# Designing an antibody against a Clostridium PqqD family chaperone

The starting design is an antibody Fv whose binding loops sit across strands and neighbouring loops of its target, a lasso peptide biosynthesis PqqD family chaperone from Clostridium. All structures and binding effects here are computed rather than measured, and could be mistaken.

Target sequence: MVSKLISLDSIVSQKEDVDVTELNKEKIMMDLDKGKYFMLNETGSAIWDTINEPKSVSEIIESIIKEYDIDRETCESTVLEYLEKLRHEEIVFIN

Starting design: VH: EVQLVESGGGLVQPGGSLRLSCAASGFTFSDGIMHWVRKAPGKGLEWVARINLFLGVPRYADSVKGRFTISADTSKNTAYLQMNSLRAEDTAVYYCSRQEFGGIGRMQYWGQGTLVTVSS VL: DIQMTQSPSSLSASVGDRVTITCRASQDILDKLAWYQEKPGKAPKLLIYSADNLQSGVPSRFSGSRSGTDFTLTISSLQPEDFATYYCQQLYAVPRTFGQGTKVEIK

Backbone model:
């Protein structure tokens, strides 16, 4: 099946059992099943931390806007782009 | 040939400490995860702890958090389980087990176990 | 924590019988389920991973299957060396919980 487009009401959840360590506000993450690791920059790390429990994209955006000096339009496009990358790597799931 | 050899078990009083070792060979030690699993008398298998040897990230079962510490020395190809504040219910055979990165999560290799007895 | 409920807790069967052991997860774990064989005085041996994949070197009479959160280990024709205790383990999340075990005895 072709993956559903990510929208503001999409629910995002983390893959379970992903190991994470931090270095200078960035994250090194490892998918143990695939034996692959990823680097998340500060923006991606912030997004990851907001989805410690399943959340809508709009809830993620609200959390990011509260913490960072960023306009809503830029935040939305950045969050959606980042979530698409994380979904492609299969470390987040979108319903 | 993959080998895992546990050692360090023995008899200890409640409140005491022991350190278990798991000496490994036959694979690239740092490219995986080491686990500890225990089997108490008359009970089933219980997962205890694991450590990611690439990132150094440990994880623990709730029953042992704050009392047990998993670690490893990559220069010696050895994983450790430091067990403090031991209780009678910690009495078990302790196995180390190996999960390879990219092995789809399976715990494929196991040692023969070392017995820990906590008795007053 | 994800609970894994095995049934039966024990069973008796004759050589040649088809044996089925069931394991139910308390939540969705995808296909992240392994089956192990444990014999007295021996380390656990991995039989099945990813619910239905046979580990190398394991006899083909062993198979696994999944229906939702229900998982099954089947021994198609029980052999004398299959006397053992069998465990399922979920590999989806930490802690990596085991079922309570199923003891298989040969009549």
């Amino acid at each position: 099946m072709v993956s559903k487009l990510i929208s503001l009401d999409s629910i995002v959840s983390q893959k379970e059992d992903v190991d994470v360590t931090e270095l200078n506000k960035e994250k090194i993450m490892m998918d143990l099943d695939k034996g692959k690791y990823f680097m998340l920059n500060e923006t991606g790390s912030a997004i990851w931390d907001t989805i410690n429990e399943p959340k809508s994209v709009s809830e993620i955006i609200e959390s990011i806007i509260k913490e960072y000096d960023i306009d809503r339009e830029t935040c939305e496009s950045t969050v959606l782009e980042y979530l698409e990358k994380l979904r492609h790597e299969e470390i987040v799931f979108i319903n | 040939e993959v080998q895992l050899v546990e050692s360090g078990g023995g008899l200890v009083q409640p409140g005491g400490s022991l350190r278990l070792s798991c000496a490994a060979s036959g694979f690239t030690f740092s490219d995986g995860i080491m686990h500890w699993v225990r089997k108490a008398p008359g009970k089933g298998l219980e997962w205890v702890a694991r450590i990611n040897l690439f990132l150094g990230v440990p994880r623990y079962a709730d029953s042992v958090k704050g009392r047990f510490t998993i670690s490893a020395d990559t220069s010696k190809n050895t994983a450790y389980l430091q067990m403090n504040s031991l209780r009678a219910e910690d009495t078990a055979v302790y196995y180390c087990s190996r999960q390879e990165f990219g092995g789809i999560g399976r715990m494929q290799y196991w040692g023969q176990g070392t017995l820990v007895t906590v008795s007053s | 924590d994800i609970q894994m409920t095995q049934s039966p807790s024990s069973l008796s069967a004759s050589v040649g019988d088809r044996v089925t052991i069931t394991c139910r997860a308390s939540q969705d774990i995808l296909d992240k389920l392994a089956w192990y064989q444990e014999k007295p005085g021996k380390a656990p041996k991995l039989l099945i991973y990813s619910a239905d994949n046979l580990q190398s070197g394991v006899p083909s009479r062993f198979s696994g299957s999944r229906s939702g959160t229900d998982f099954t280990l089947t021994i198609s024709s029980l052999q004398p060396e299959d006397f053992a205790t069998y465990y399922c383990q979920q590999l989806y999340a930490v802690p990596r919980t085991f079922g309570q075990g199923t003891k298989v005895e040969i009549k």

Numbering runs sequentially along each chain, and antibody residues are marked heavy or light. Heavy R50, heavy R59 and light R96 form salt bridges with an acidic patch made of target D17 and D19. Heavy I33, F54 and F101 cover target M30, L32 and Y37, while the heavy CDR3 backbone hydrogen-bonds to the backbone of target L32 and D33. Each design is made from the best so far, called the baseline.

1. Heavy G102 shares a backbone hydrogen bond with target L32, and light Y92 rests against target E16. Does swapping G to H at heavy position 102 and Y to I at light position 92 hurt binding? Yes, predicted binding suffers. No reliable pose emerges, so neither swap can be singled out, though histidine may crowd a closely fitted backbone.

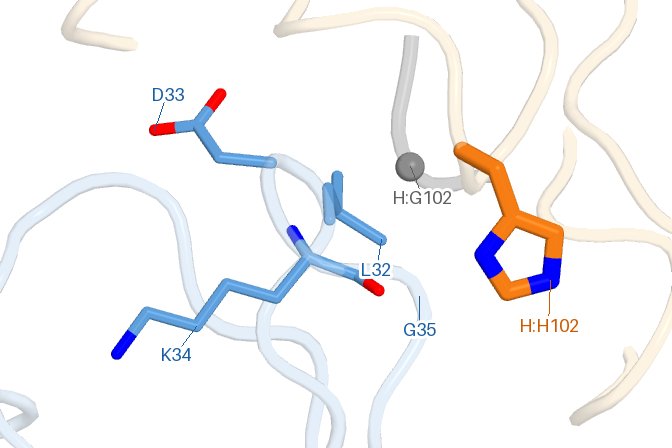
G to H at heavy position 102, with the old residue gray, the new one orange, and target L32, D33, K34 and G35 blue. Each close-up shows one of several predicted models, with close polar atoms joined by dashes; the text goes by what most predictions agree on, which may be fewer bonds.

2. Heavy L55 lies against target D19 and I28, while heavy G105 grazes target D33. Do L to I at heavy position 55 and G to Y at heavy position 105 improve binding? No, the design is predicted to bind worse. The tyrosine contacts and hydrogen-bonds to target D33, whose backbone bond moves from heavy I104 to G103. The isoleucine keeps target D19 but loses I28, which may outweigh the gain.

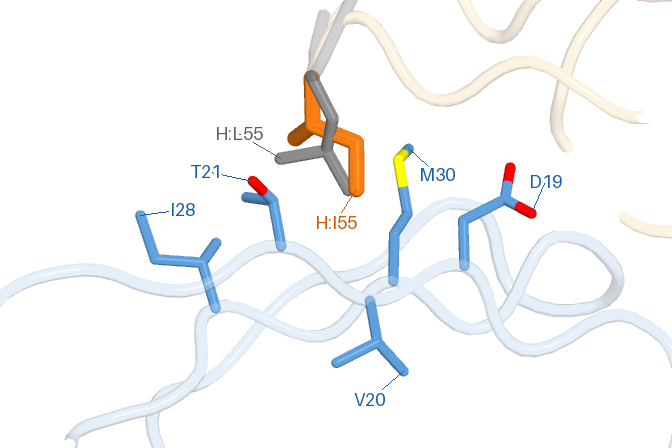
L to I at heavy position 55, beside target D19, V20, T21, I28 and M30.

3. Heavy R50 pairs with both target D17 and D19, and heavy G102 bonds to the target L32 backbone. What do R to S at heavy position 50 and G to S at heavy position 102 do to the interaction? They loosen it greatly in the prediction, leaving the pose uncertain. Serine has neither the charge nor the reach to bridge two aspartates, a likely part of the loss.

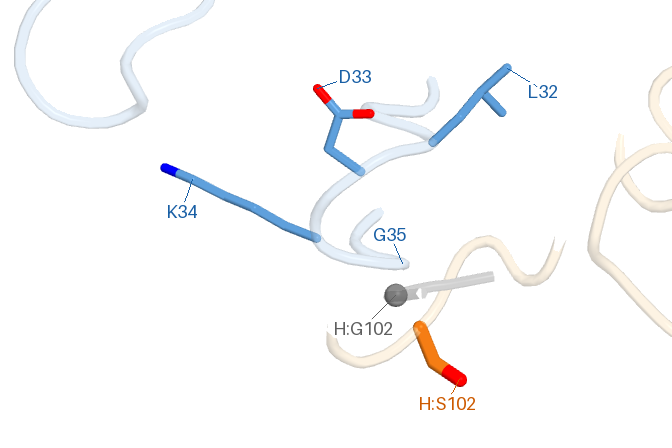
G to S at heavy position 102, overlaid on the baseline pose near target L32, D33, K34 and G35.

4. Suppose we swap R to Q at heavy position 50, the partner of target D17 and D19, and Y to T at light position 92, which touches target E16. Is there a cost? Yes, modelled binding weakens, and the antibody cannot be placed reliably. Glutamine can hydrogen-bond but is neutral, so it probably cannot replace the salt bridges.

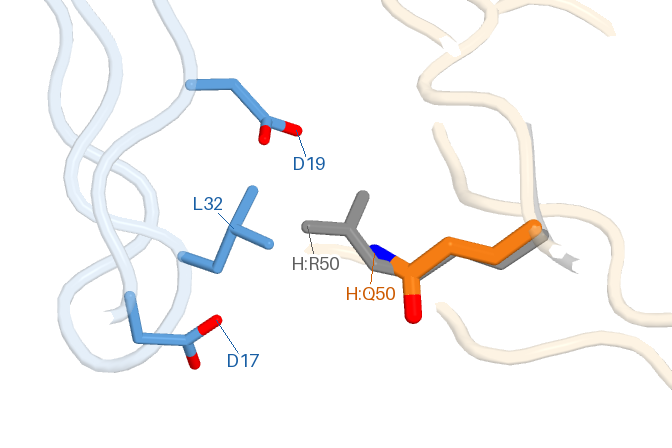
R to Q at heavy position 50, with target D17, D19 and L32.

5. Now take R to Y at heavy position 50 and G to Q at heavy position 102, again changing the partners of the target's aspartate pair and L32 backbone. Does binding go up? No, it is predicted to fall sharply. There is no dependable pose to inspect, but lost charge and a crowded loop are both plausible causes.

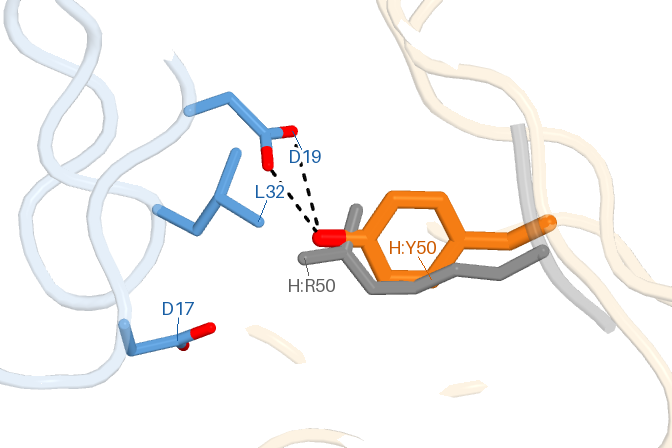
R to Y at heavy position 50, with target D17, D19 and L32.

6. Heavy F101 covers target M30 and L32, while heavy R50 holds the acidic patch. What happens with R to G at heavy position 50 and F to I at heavy position 101? The computed interaction becomes far weaker, with no trustworthy pose. Glycine removes the charged side chain, and isoleucine may cover the hydrophobic surface less well than a ring.

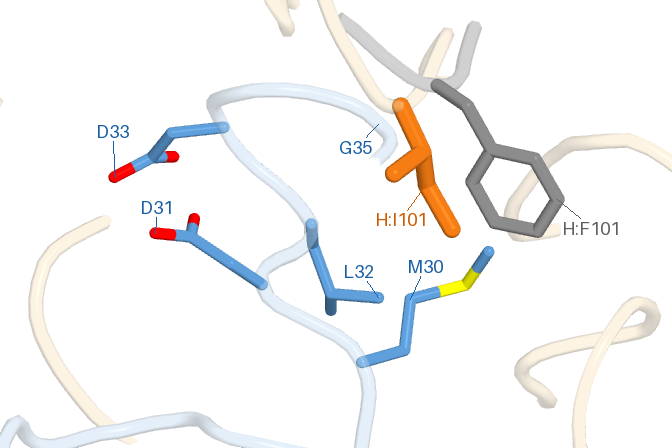
F to I at heavy position 101, overlaid on the baseline pose near target M30, D31, L32, D33 and G35.

7. Heavy G103 only brushes target D33, as light L91 does target D17. Would G to R at heavy position 103 and L to M at light position 91 do any harm? Yes, predicted binding suffers badly. The pose is unresolved, and such faint original contacts do not explain the loss. Arginine near an aspartate looks attractive, but the loop may need glycine's flexibility.

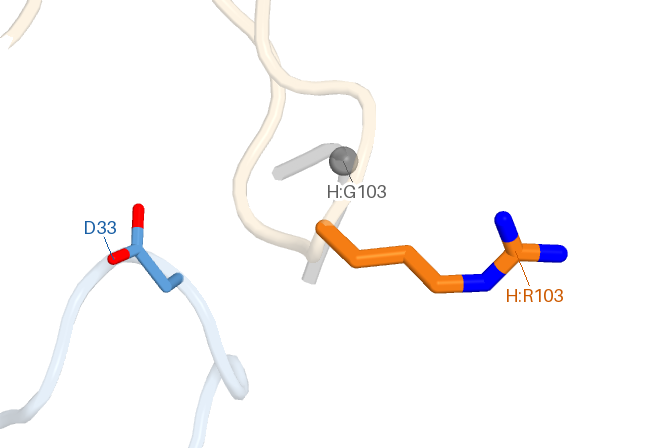
G to R at heavy position 103, near target D33.

8. Heavy N52 and V57 both touch target D19, and the asparagine hydrogen-bonds to it. Do N to G at heavy position 52 and V to N at heavy position 57 make a better binder? No, it is expected to bind worse. Heavy N57 keeps the contact and bonds to the target V20 backbone, but heavy G52 scarcely reaches the target. The light chain also loses its salt bridge to target D33 and its packing against E16. These losses apparently outweigh several new heavy-chain contacts.

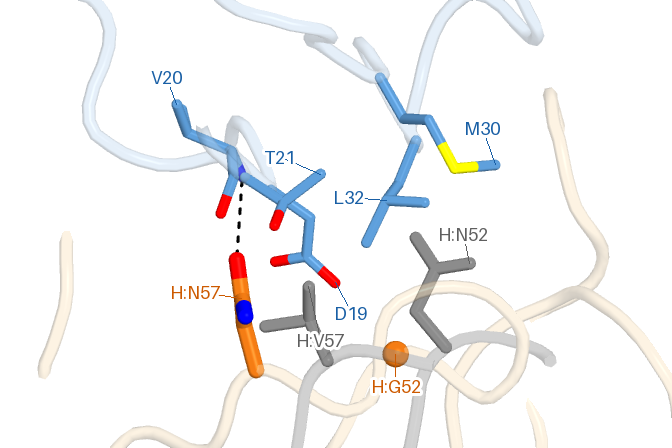
V to N at heavy position 57 and N to G at heavy position 52, with target D19, V20, T21, M30 and L32.

9. Heavy F54 leans on target M30 and Y37, and heavy I104 bonds backbone to backbone with target D33. What do F to Q at heavy position 54 and I to G at heavy position 104 do? They tighten the predicted interaction, and both join the baseline. The glutamine hydrogen-bonds to target Y37, and heavy G102, G103 and G104 all bond to the target D33 backbone. Glycine may let the loop settle closer, though either swap could supply the gain.

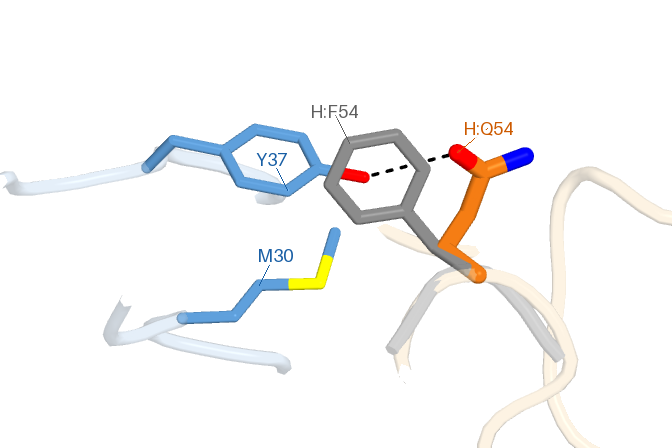
F to Q at heavy position 54, beside target M30 and Y37.

10. Light R96 forms a salt bridge with target D17, while light L91 now has no lasting target contact. Does swapping L to S at light position 91 and R to K at light position 96 hurt? No, it is predicted to help, and both swaps carry forward. Lysine keeps the bridge, serine makes no steady contact, and heavy G102 loses its bond to target D33. The contacts leave this gain unexplained.

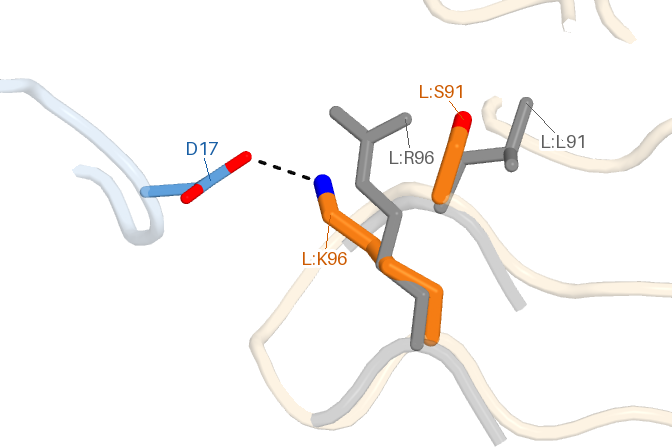
R to K at light position 96 and L to S at light position 91, with target D17.

11. Heavy G104 bonds to the target D33 backbone, and light K96 pairs with target D17. Do G to D at heavy position 104 and K to R at light position 96 strengthen binding? No, predicted binding stays about the same, and the baseline stands. The aspartate keeps the backbone bond and heavy G105 adds a bond to target D33, but the restored arginine finds no steady partner. Gain and loss may cancel.

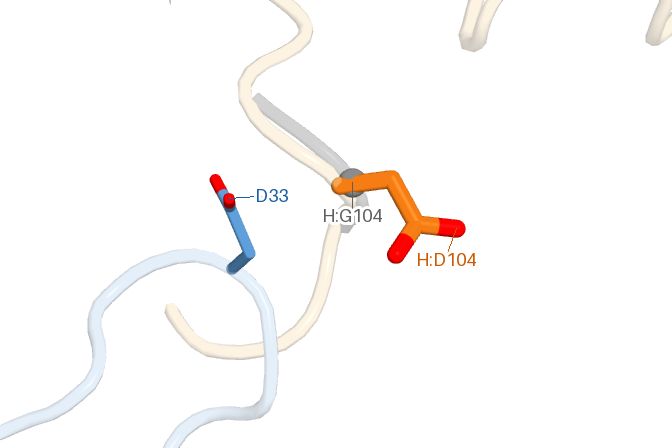
G to D at heavy position 104, near target D33.

12. Heavy I33 sits against target L32, and heavy V57 against target D19. How does the interaction respond to I to L at heavy position 33 and V to I at heavy position 57? It is predicted to tighten, making this the baseline. Both positions keep their partners. Heavy R59 regains its salt bridge with target D19 and light V94 meets target D17, while heavy N52 loses its packing but keeps its hydrogen bond. Small changes in shape may seat the acidic patch better.

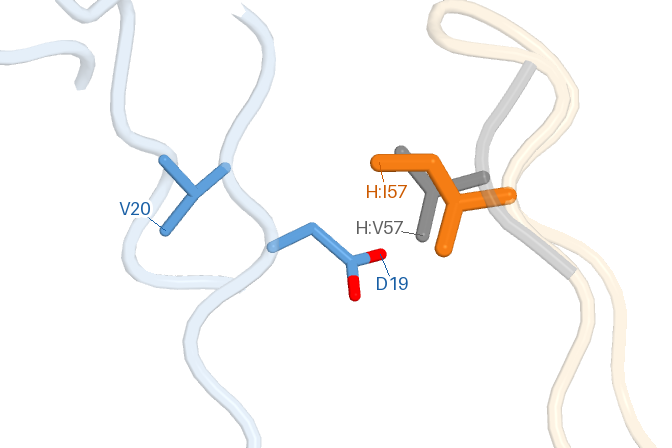
V to I at heavy position 57, beside target D19 and V20.

13. Heavy N52 hydrogen-bonds to target D19, and heavy G104 to the target D33 backbone. Is binding harmed by N to D at heavy position 52 and G to L at heavy position 104? Yes, the predicted loss is large, and no credible pose remains. The new aspartate probably repels target D19, and leucine may restrict the loop.

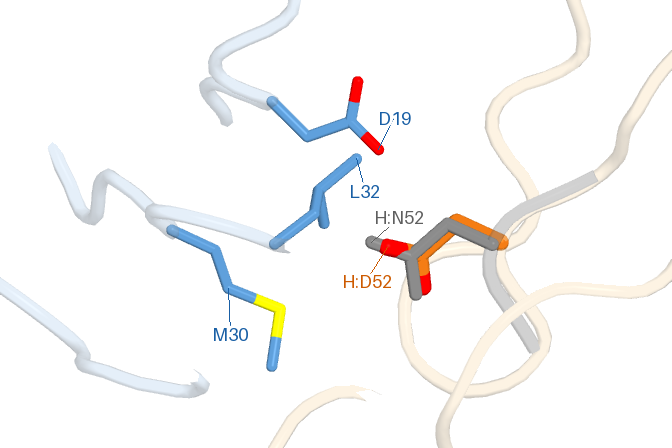
N to D at heavy position 52, overlaid on the baseline pose near target D19, M30 and L32.

14. Heavy R50 bridges target D17 and D19, with heavy N52 also bonding to the latter. Do R to G at heavy position 50 and N to D at heavy position 52 help? No, computed binding is far worse and the placement is uncertain. Removing a positive charge and adding a negative one likely turns attraction to the acidic patch into repulsion.

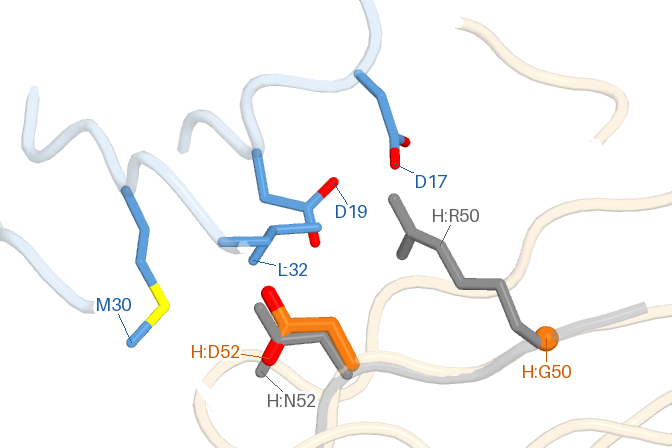
N to D at heavy position 52 and R to G at heavy position 50, overlaid on the baseline pose near target D17, D19, M30 and L32.

15. Heavy L55 now contacts target D19 and M30, and light V94 rests on target D17. What follows from L to V at heavy position 55 and V to K at light position 94? The modelled interaction loosens greatly. The pose shifts, with the valine against target T21 and M30 and the lysine hydrogen-bonding to target Q14 and E16. Other contacts form too, but they seem not to repay the loss of the heavy R50 bridge to target D17 and the light-chain packing against target E16.

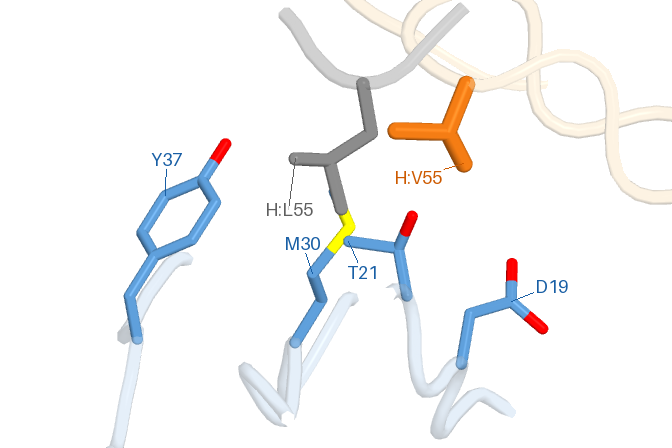
L to V at heavy position 55, with target D19, T21, M30 and Y37.

The best overall is design 12, predicted to bind far better than the start, with a confidently modelled interface. Its swaps leave it with heavy L33, Q54, I57 and G104, and light S91 and K96. They arrive in pairs, so their individual contributions are unknown.

Final design: VH: EVQLVESGGGLVQPGGSLRLSCAASGFTFSDGLMHWVRKAPGKGLEWVARINLQLGIPRYADSVKGRFTISADTSKNTAYLQMNSLRAEDTAVYYCSRQEFGGGGRMQYWGQGTLVTVSS VL: DIQMTQSPSSLSASVGDRVTITCRASQDILDKLAWYQEKPGKAPKLLIYSADNLQSGVPSRFSGSRSGTDFTLTISSLQPEDFATYYCQQSYAVPKTFGQGTKVEIK

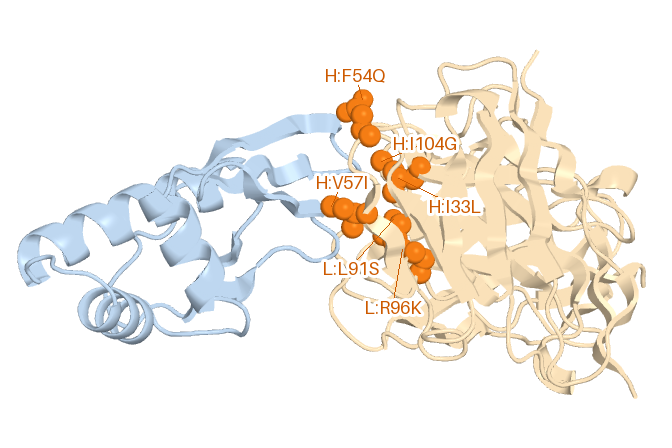
The whole final complex, with the target pale blue, the antibody pale orange, and side chains that differ from the start as orange spheres.

So what does this target want? Around target D17 and D19, the predictions favor positive side chains, with arginine at heavy positions 50 and 59 and lysine at light position 96. Neutral heavy N52 adds a hydrogen bond, and heavy L55, heavy I57 and light V94 supply aliphatic packing. Target M30 and L32 suit hydrophobic partners such as heavy L33 and F101, while target Y37 accepts polar heavy Q54. A glycine-rich stretch at heavy positions 102 to 104 pairs with the backbone of target L32 and D33, although aspartate appears tolerable at heavy position 104.

With the caution that every swap has a companion, the predictions argue against replacing heavy R50, putting an acid at heavy position 52, or adding side chains at heavy positions 102 and 103. They also disfavor isoleucine or valine at heavy position 55, and new hydrogen bonds that come at the expense of the existing salt bridges.